A binder for this site on the chemotaxis protein CheX from Cohnella faces a mixed chemical problem. The surface consists largely of β-strands, with adjoining loops and a short stretch of helix. Greasy side chains lie among small polar ones and backbone groups, so covering the former risks stripping water from the latter without offering a hydrogen bond in return.

Target sequence: MTTQHIDPFLESASSILGMFQFAPQIGESTKQEKPLTGKEIITVIGVTGHLRGQVYTGMSTDDALRIVSGMMGGASVTEFDDMALSAISELANMICGNAAIHLSQTGVTLDISPPTVITGSGIGVMASKMNMTSVPIHMDGMDGLEICLALEV

Starting 68-residue minibinder: RRRTITMIFYVESKNGKLYRVEITFIYEDGEVKKKLKITDDDGDVKEVETDDEVLPINIDESEAKLAA

This is the structural model for those sequences.
């Protein structure tokens, strides 16, 4: 069930990352109790409506800086400062907003929350009473972005 | 009209310390406010309410911090 609904988010992420000149490659989906383990930058967006839960994106700090650099036209980005935090928040918002638009075209109406950014070293995420599906999106020279959809059961 | 959305999830630090994160979004008059409540496994609570669209949560090995 959760696996079916993650595809619009993966397609959105690939489309958005492609617009910033990355070459995203969608990896294999997994069900996990503790997705995003080892990621250092995590975004969380709440989802309500026909589906209820959260969308997470996760990345290493190094990969986040490379993604932000690409969003800034190749500008050098060496610290995860307030500008980088805002750019990653905007990325998550674009991914989820575009996915919500595509889902609405199939009759699935969603509202999304503003993003919340969690930072840390070696952190993991768990969500009680949710089905969690996680998919990595690989990009050249990076581990890339992990997308996780958590839906209430 | 006013509506709220609450989400709850857990973040585990590198050292295995568990934080319960509760986020409530309050939608009113075309605006959204965010209430953050973080409870660690000792029961210590940190809270903030903000209309800052990018308010990060930093999870260190031994503590959680809310940036304004």
């Amino acid at each position: 069930m959760t696996t079916q609904h993650i595809d619009p988010f993966l397609e959105s992420a690939s489309s958005i990352l492609g617009m910033f000149q990355f070459a995203p490659q969608i990896g294999e989906s997994t069900k996990q109790e503790k997705p995003l383990t080892g990621k250092e930058i995590i975004t969380v967006i709440g989802v309500t409506g026909h589906l209820r839960g959260q969308v997470y994106t996760g990345m290493s700090t190094d990969d986040a800086l490379r993604i932000v650099s690409g969003m800034m036209g190749g500008a050098s980005v060496t610290e995860f400062d307030d500008m980088a935090l805002s750019a990653i928040s905007e990325l998550a918002n674009m991914i989820c907003g575009n996915a919500a638009i595509h889902l609405s075209q199939t009759g699935v109406t969603l509202d999304i929350s503003p993003p919340t950014v969690i930072t840390g070293s070696g952190i993991g995420v768990m969500a009680s009473k949710m089905n969690m599906t996680s998919v990595p999106i690989h990009m050249d020279g990076m581990d890339g972005l992990e997308i996780c959809l958590a839906l209430e059961v | 009209r006013r509506r709220t959305i609450t989400m709850i999830f857990y973040v585990e630090s590198k050292n295995g310390k568990l934080y319960r994160v509760e986020i409530t979004f309050i939608y009113e008059d075309g605006e959204v406010k965010k209430k953050l409540k973080i409870t660690d496994d000792d029961g210590d609570v940190k809270e903030v309410e903000t209309d800052d669209e990018v308010l990060p949560i930093n999870i260190d090995e031994s503590e959680a911090k809310l940036a304004a």

Every structure here, and every gain, loss or tie in binding, was computed rather than measured. Each variant was made from the best design up to that point, which I call the baseline. Mutated positions always belong to the binder.

The first variant changed K to Q at position 14, F to L at 25 and I to H at 59, and predicted affinity decreased sharply. In the baseline, these residues touched the target's G122, S113/P114 and I123 respectively, and I59 also hydrogen-bonded backbone to backbone with target T119. The variant could not be placed reliably, so the cause remained unclear.

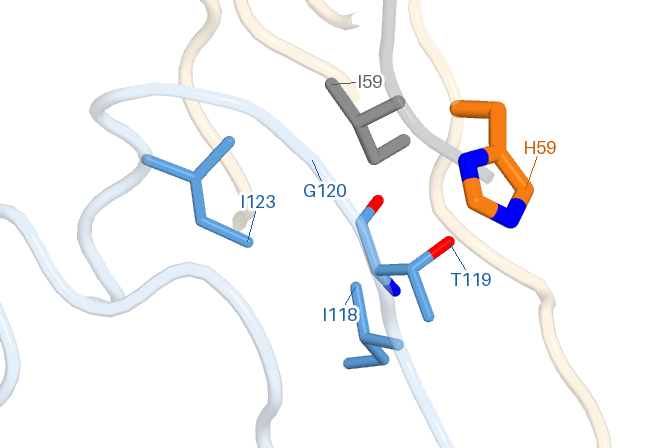
I to H at position 59, overlaid on the baseline pose near target T119 and I123, with the old side chain gray, the new one orange and target residues blue. Only one of the repeated predictions is pictured each time, with dashes for its possible hydrogen bonds; the text goes by what most predictions agree on, which may be fewer bonds.

The predicted effect of L to V at position 18, E to Y at 53 and I to T at 59 was weaker binding. Y53 reached target S89 and bonded to the V117 backbone, but binder I57 lost its own bond there. The smaller, polar T59 gave up target I123 and T119. I suspect this rearranged strand pairing cost more than it gained.

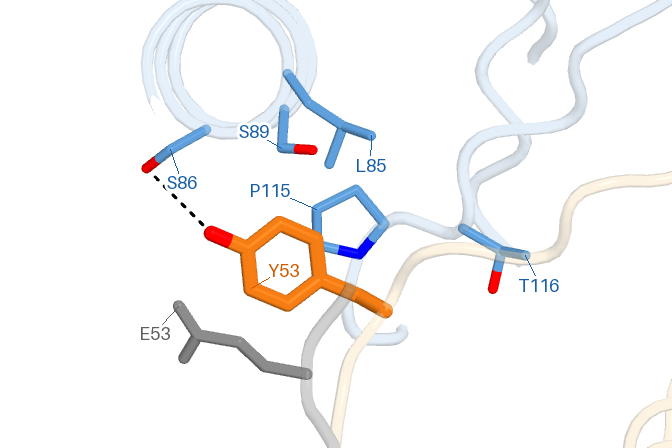
E to Y at position 53 near target S89 and P115, with the old binder overlaid on the new pose.

With R to N at position 3 and M to V at 7, the target was predicted to be engaged about as well as before. R3 had only grazed the target, and N3 made no lasting contact. The shorter V7 kept target Q54 but let go of V44, a contact that seemed dispensable.

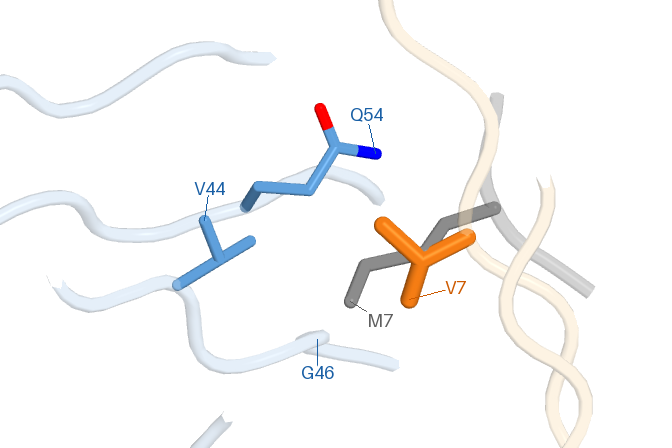
M to V at position 7, beside target V44, G46 and Q54.

M to S at position 7, E to W at 12 and F to L at 25, set against the baseline, gave the baseline a large predicted advantage. S7 hydrogen-bonded to target Q54, and W12 spread over target K34, T37, G124 and V125. However, the salt bridge from E12 to target K34 disappeared, as did packing on target V44 and P114. The added contacts apparently did not compensate.

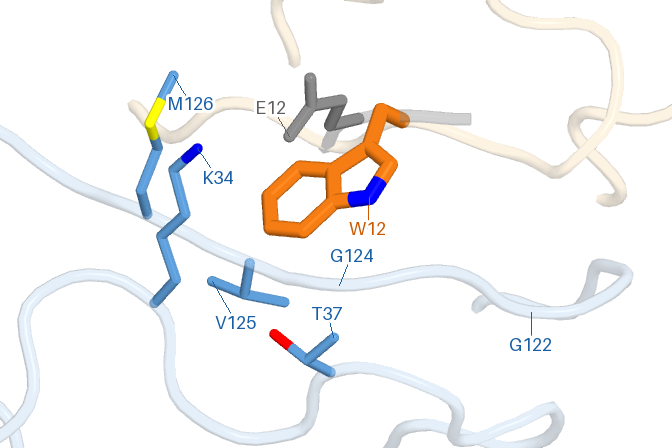
E to W at position 12, among target K34, T37, G124 and V125.

Consider E to V at position 12, L to A at 18 and L to I at 55. Predicted affinity was neither raised nor lowered appreciably. V12 gave up the salt bridge, kept its backbone bond to target G124 and touched M126, which A18 no longer reached. I55 bonded to the target's V117 backbone. The salt bridge thus looked replaceable, as exposed ones often are.

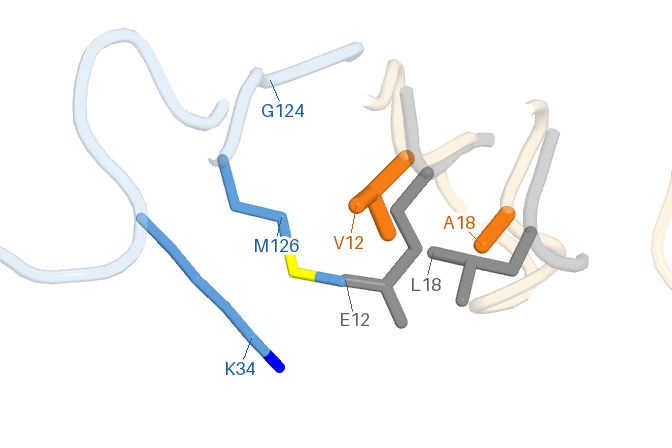
E to V at position 12 and L to A at 18, near target K34, G124 and M126.

When F to L at position 25, I to H at 57 and N to D at 58 were introduced, predicted binding declined steeply. No trustworthy pose emerged. I57 had covered target T116 and I118 while pairing with the V117 and T119 backbone, and N58 had hydrogen-bonded to T119. Polar histidine may suit that spot poorly, though F to L at 25 had now appeared in three large losses.

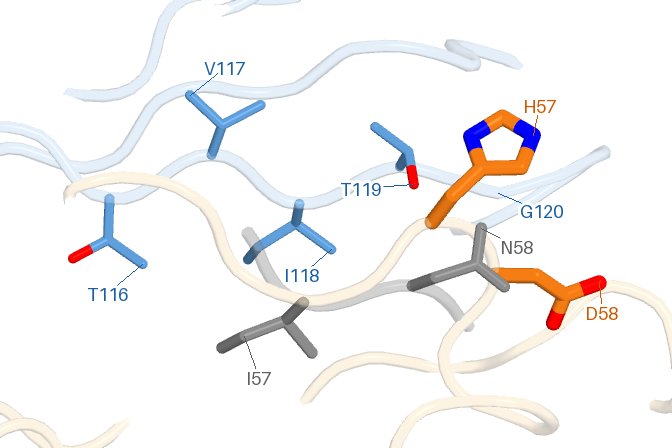
I to H at position 57 and N to D at 58, overlaid on the baseline pose along target T116 to G120.

The next variant changed M to L at position 7 and Y to F at 10, and predicted affinity increased, making it the new baseline. L7 kept target Q54 and moved from V44 to G46. Glycine leaves room above the backbone, which branched leucine may fill well. F10 retained tyrosine's packing and backbone bond with target M126. Neither mutation was tested alone.

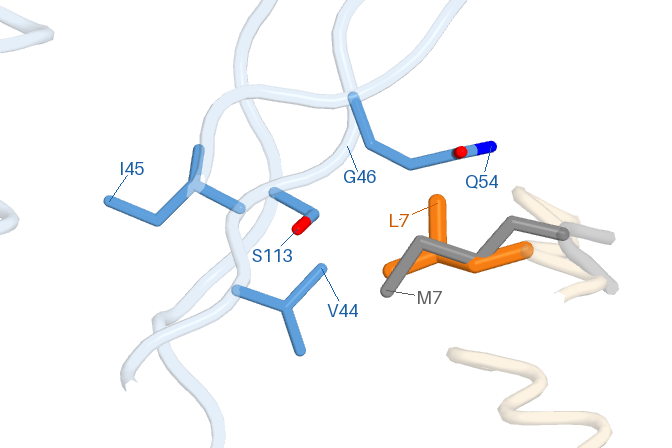
M to L at position 7, beside target V44, G46 and Q54.

The computed effect of F to D at position 10, E to I at 12 and L to F at 55 was stronger binding, and all three were carried forward. D10 held target M126 much as F10 had, so no ring seemed necessary. I12 dropped the salt bridge but packed on target G124 while keeping its backbone bond. Isoleucine favors strands and may have steadied this pairing. F55, like L55, merely brushed target T116.

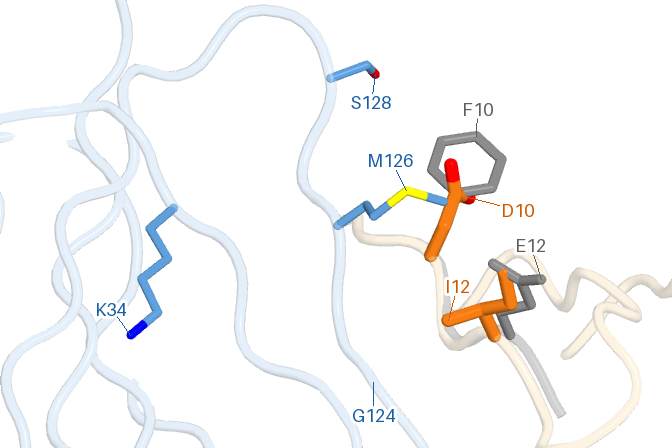
E to I at position 12 and F to D at 10, near target K34, G124 and M126.

With F to W at position 9 and I to L at 59, the target was predicted to be engaged far worse. F9 had nestled among target V44, Y56, I118 and V125, where tryptophan may be too bulky. Leucine could also have disturbed position 59's hold on target T119 and I123. Without a dependable pose, both explanations stayed tentative.

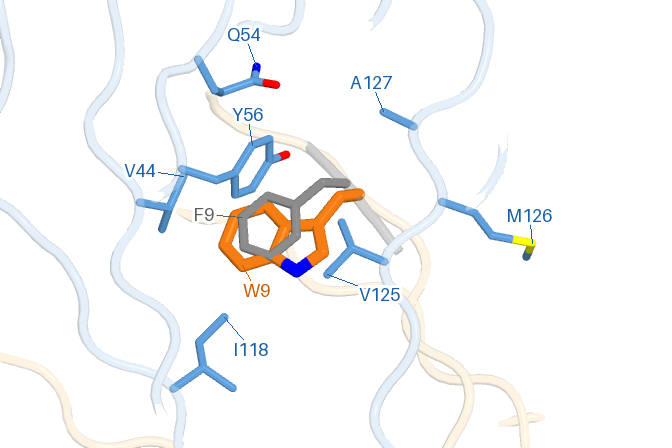
F to W at position 9, amid target V44, Y56, I118 and V125.

F to P at position 9, F to L at 55 and I to V at 57 left the baseline far ahead in predicted binding. P9 retained only Y56 of that hydrophobic target cluster, and proline lacks the amide hydrogen a regular strand uses. V57 kept its backbone bonds but lost target T116, while L55 remained marginal. Position 9 was my main suspect.

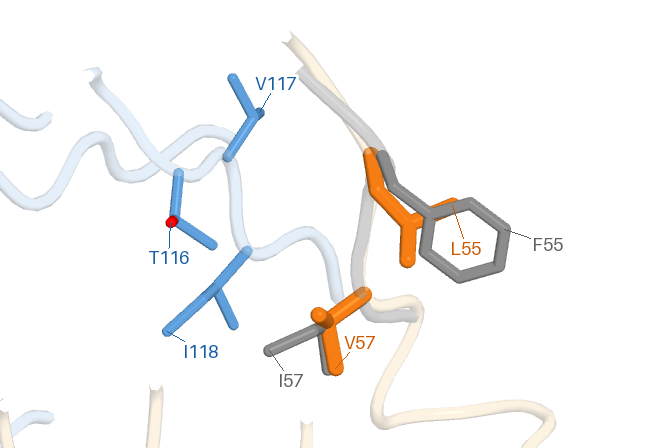
I to V at position 57 and F to L at 55, beside target T116, V117 and I118.

Take F to Y at position 9, D to G at 10 and Y to W at 27. Predicted affinity was greatly lowered, and the pose was uncertain. Tyrosine might have pushed a hydroxyl into the hydrophobic cluster, and flexible glycine might have loosened the pairing with target M126. Y27 had only skimmed target S113 and P114.

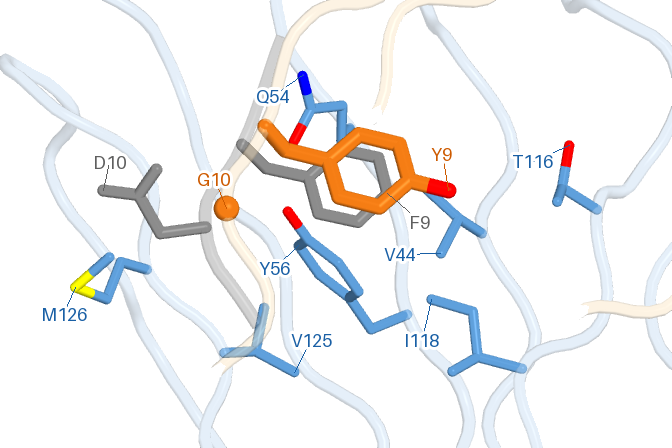
F to Y at position 9 and D to G at 10, near target V44, Y56, I118 and M126.

When K to L at position 14, F to Y at 25 and E to K at 53 were introduced, predicted binding held steady. Y25 preserved the ring's packing on target S113 and P114 and added hydrogen bonds to the P114 backbone and T116. Meanwhile, L14 drew back from target G122 and K53 lost P114, perhaps cancelling a gain. The baseline stayed.

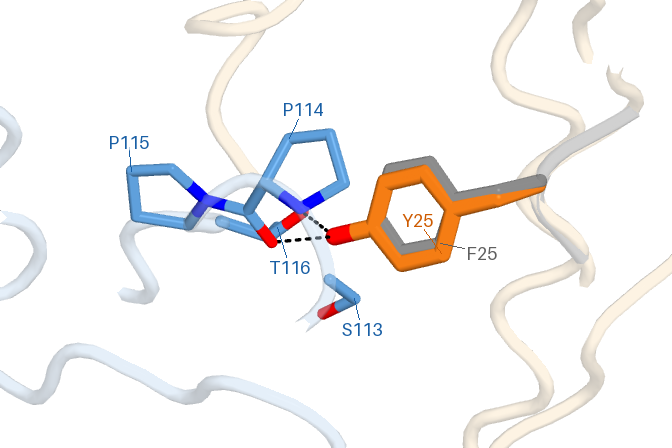
F to Y at position 25, beside target S113, P114 and T116.

Another variant changed K to A at position 14 and L to V at 18, and predicted affinity roughly matched the baseline. A14 still touched target G122, while V18 lost only a glancing contact with M126. Neither long side chain seemed important.

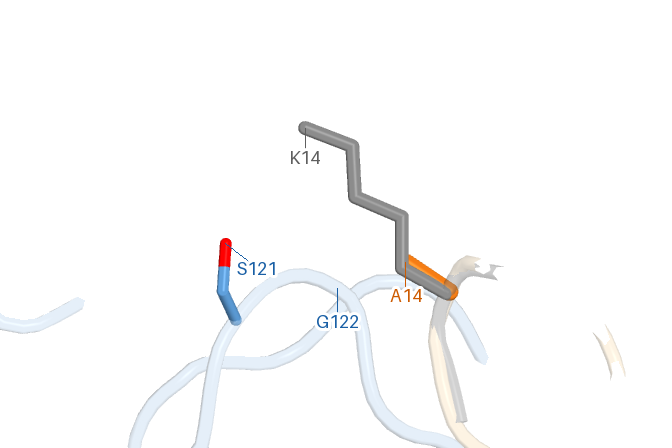
K to A at position 14, next to target S121 and G122.

The predicted effect of S to F at position 13 and F to Y at 25 was much weaker binding. Y25 made the same hydrogen bonds as before. F13 pressed on target S121, G122 and I123, where serine had made little contact, and binder I59 lost I123. Since Y25 had been tolerated earlier, crowding by F13 was the likelier cause.

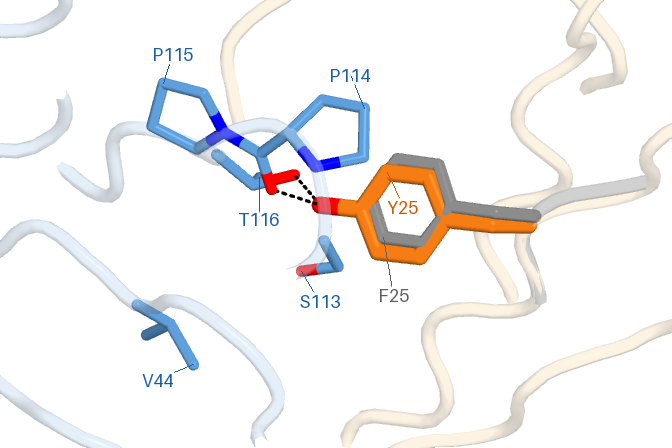
F to Y at position 25, with target S113, P114 and T116.

With I to A at position 5, F to L at 9 and V to A at 11, predicted engagement was far poorer. L9 kept target V44 and I118 but missed Y56 and V125. A11 no longer reached target I123, and A5 lost a faint touch on T48. Shrinking these side chains together probably left the hydrophobic surface underfilled.

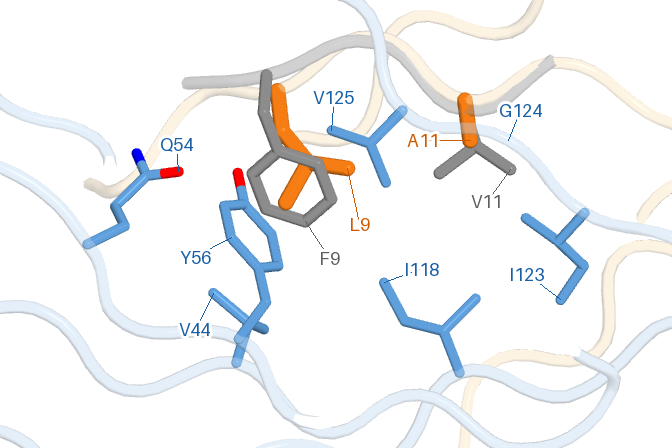
F to L at position 9 and V to A at 11, facing target V44, Y56, I118, I123 and V125.

L to M at position 7 and P to V at 56 handed the baseline a wide predicted lead. M7 returned from target G46 to V44, while V56 touched target L85 just as proline had. Binder K34 also lost its hydrogen bond to target T116. These shifts hardly explained so large a drop, though proline may have been holding its loop in shape.

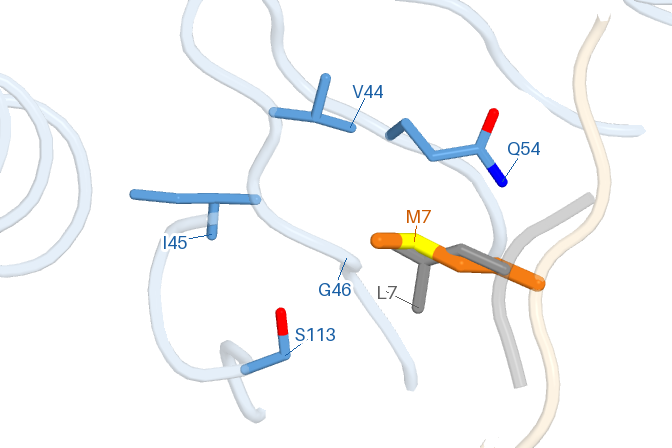
L to M at position 7, beside target V44, G46 and Q54.

Consider Y to F at position 19, F to Y at 25 and V to D at 54. Predicted affinity was raised, and this became the baseline. Y25 again hydrogen-bonded to target P114 and T116. D54 kept target L85 and exchanged valine's contact with S89 for a hydrogen bond to S86, a natural partner for a carboxylate. Position 19 stayed clear of the target. The new polar contacts plausibly helped, but no mutation was isolated.

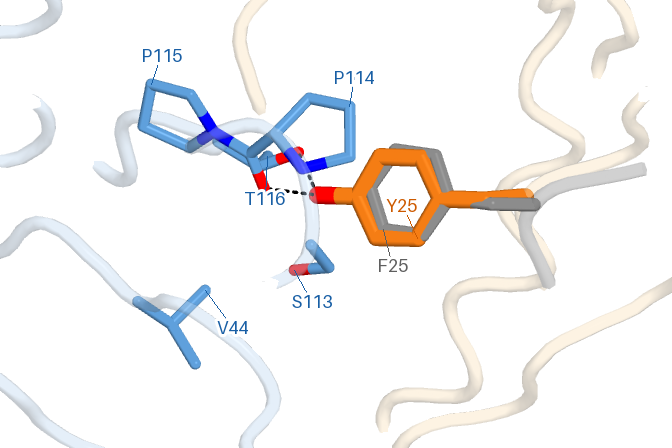
F to Y at position 25, near target S113, P114 and T116.

That variant was the best overall, with a confidently modelled interface and predicted binding far better than the start. It carried the substitutions L7, D10, I12, F19, Y25, D54 and F55.

Final sequence: RRRTITLIFDVISKNGKLFRVEITYIYEDGEVKKKLKITDDDGDVKEVETDDEDFPINIDESEAKLAA

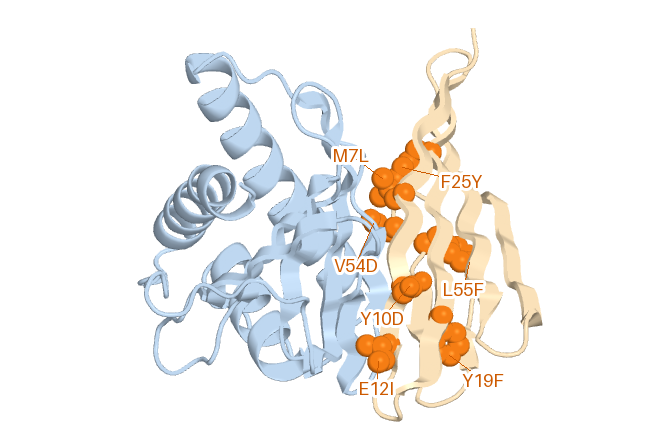
The final complex, with the target pale blue, the binder pale orange and side chains that differ from the start as orange spheres.

The predictions favored a binder that paired backbone with two target segments: positions 10 and 12 with M126 and G124, and positions 57 and 59 with V117 and T119. For hydrophobic packing they favored F9 in the target's V44/Y56/I118/V125 cluster, L7 over G46 and Q54, V11 on I123, strand-forming I12 on G124, and I57 on T116 and I118. Polar groups fitted where they had partners, with Y25 bonding to target P114 and T116, D54 to S86 and N58 to T119. Positions 14 and 18 tolerated smaller residues, and the salt bridge from position 12 was expendable.

The predictions argued against replacing F9, I57, I59 or P56, losing the ring at 25, or placing a large aromatic at 12 or 13. Each warning rests on variants with several mutations, so the repeated ones, especially at position 9, deserve the most weight.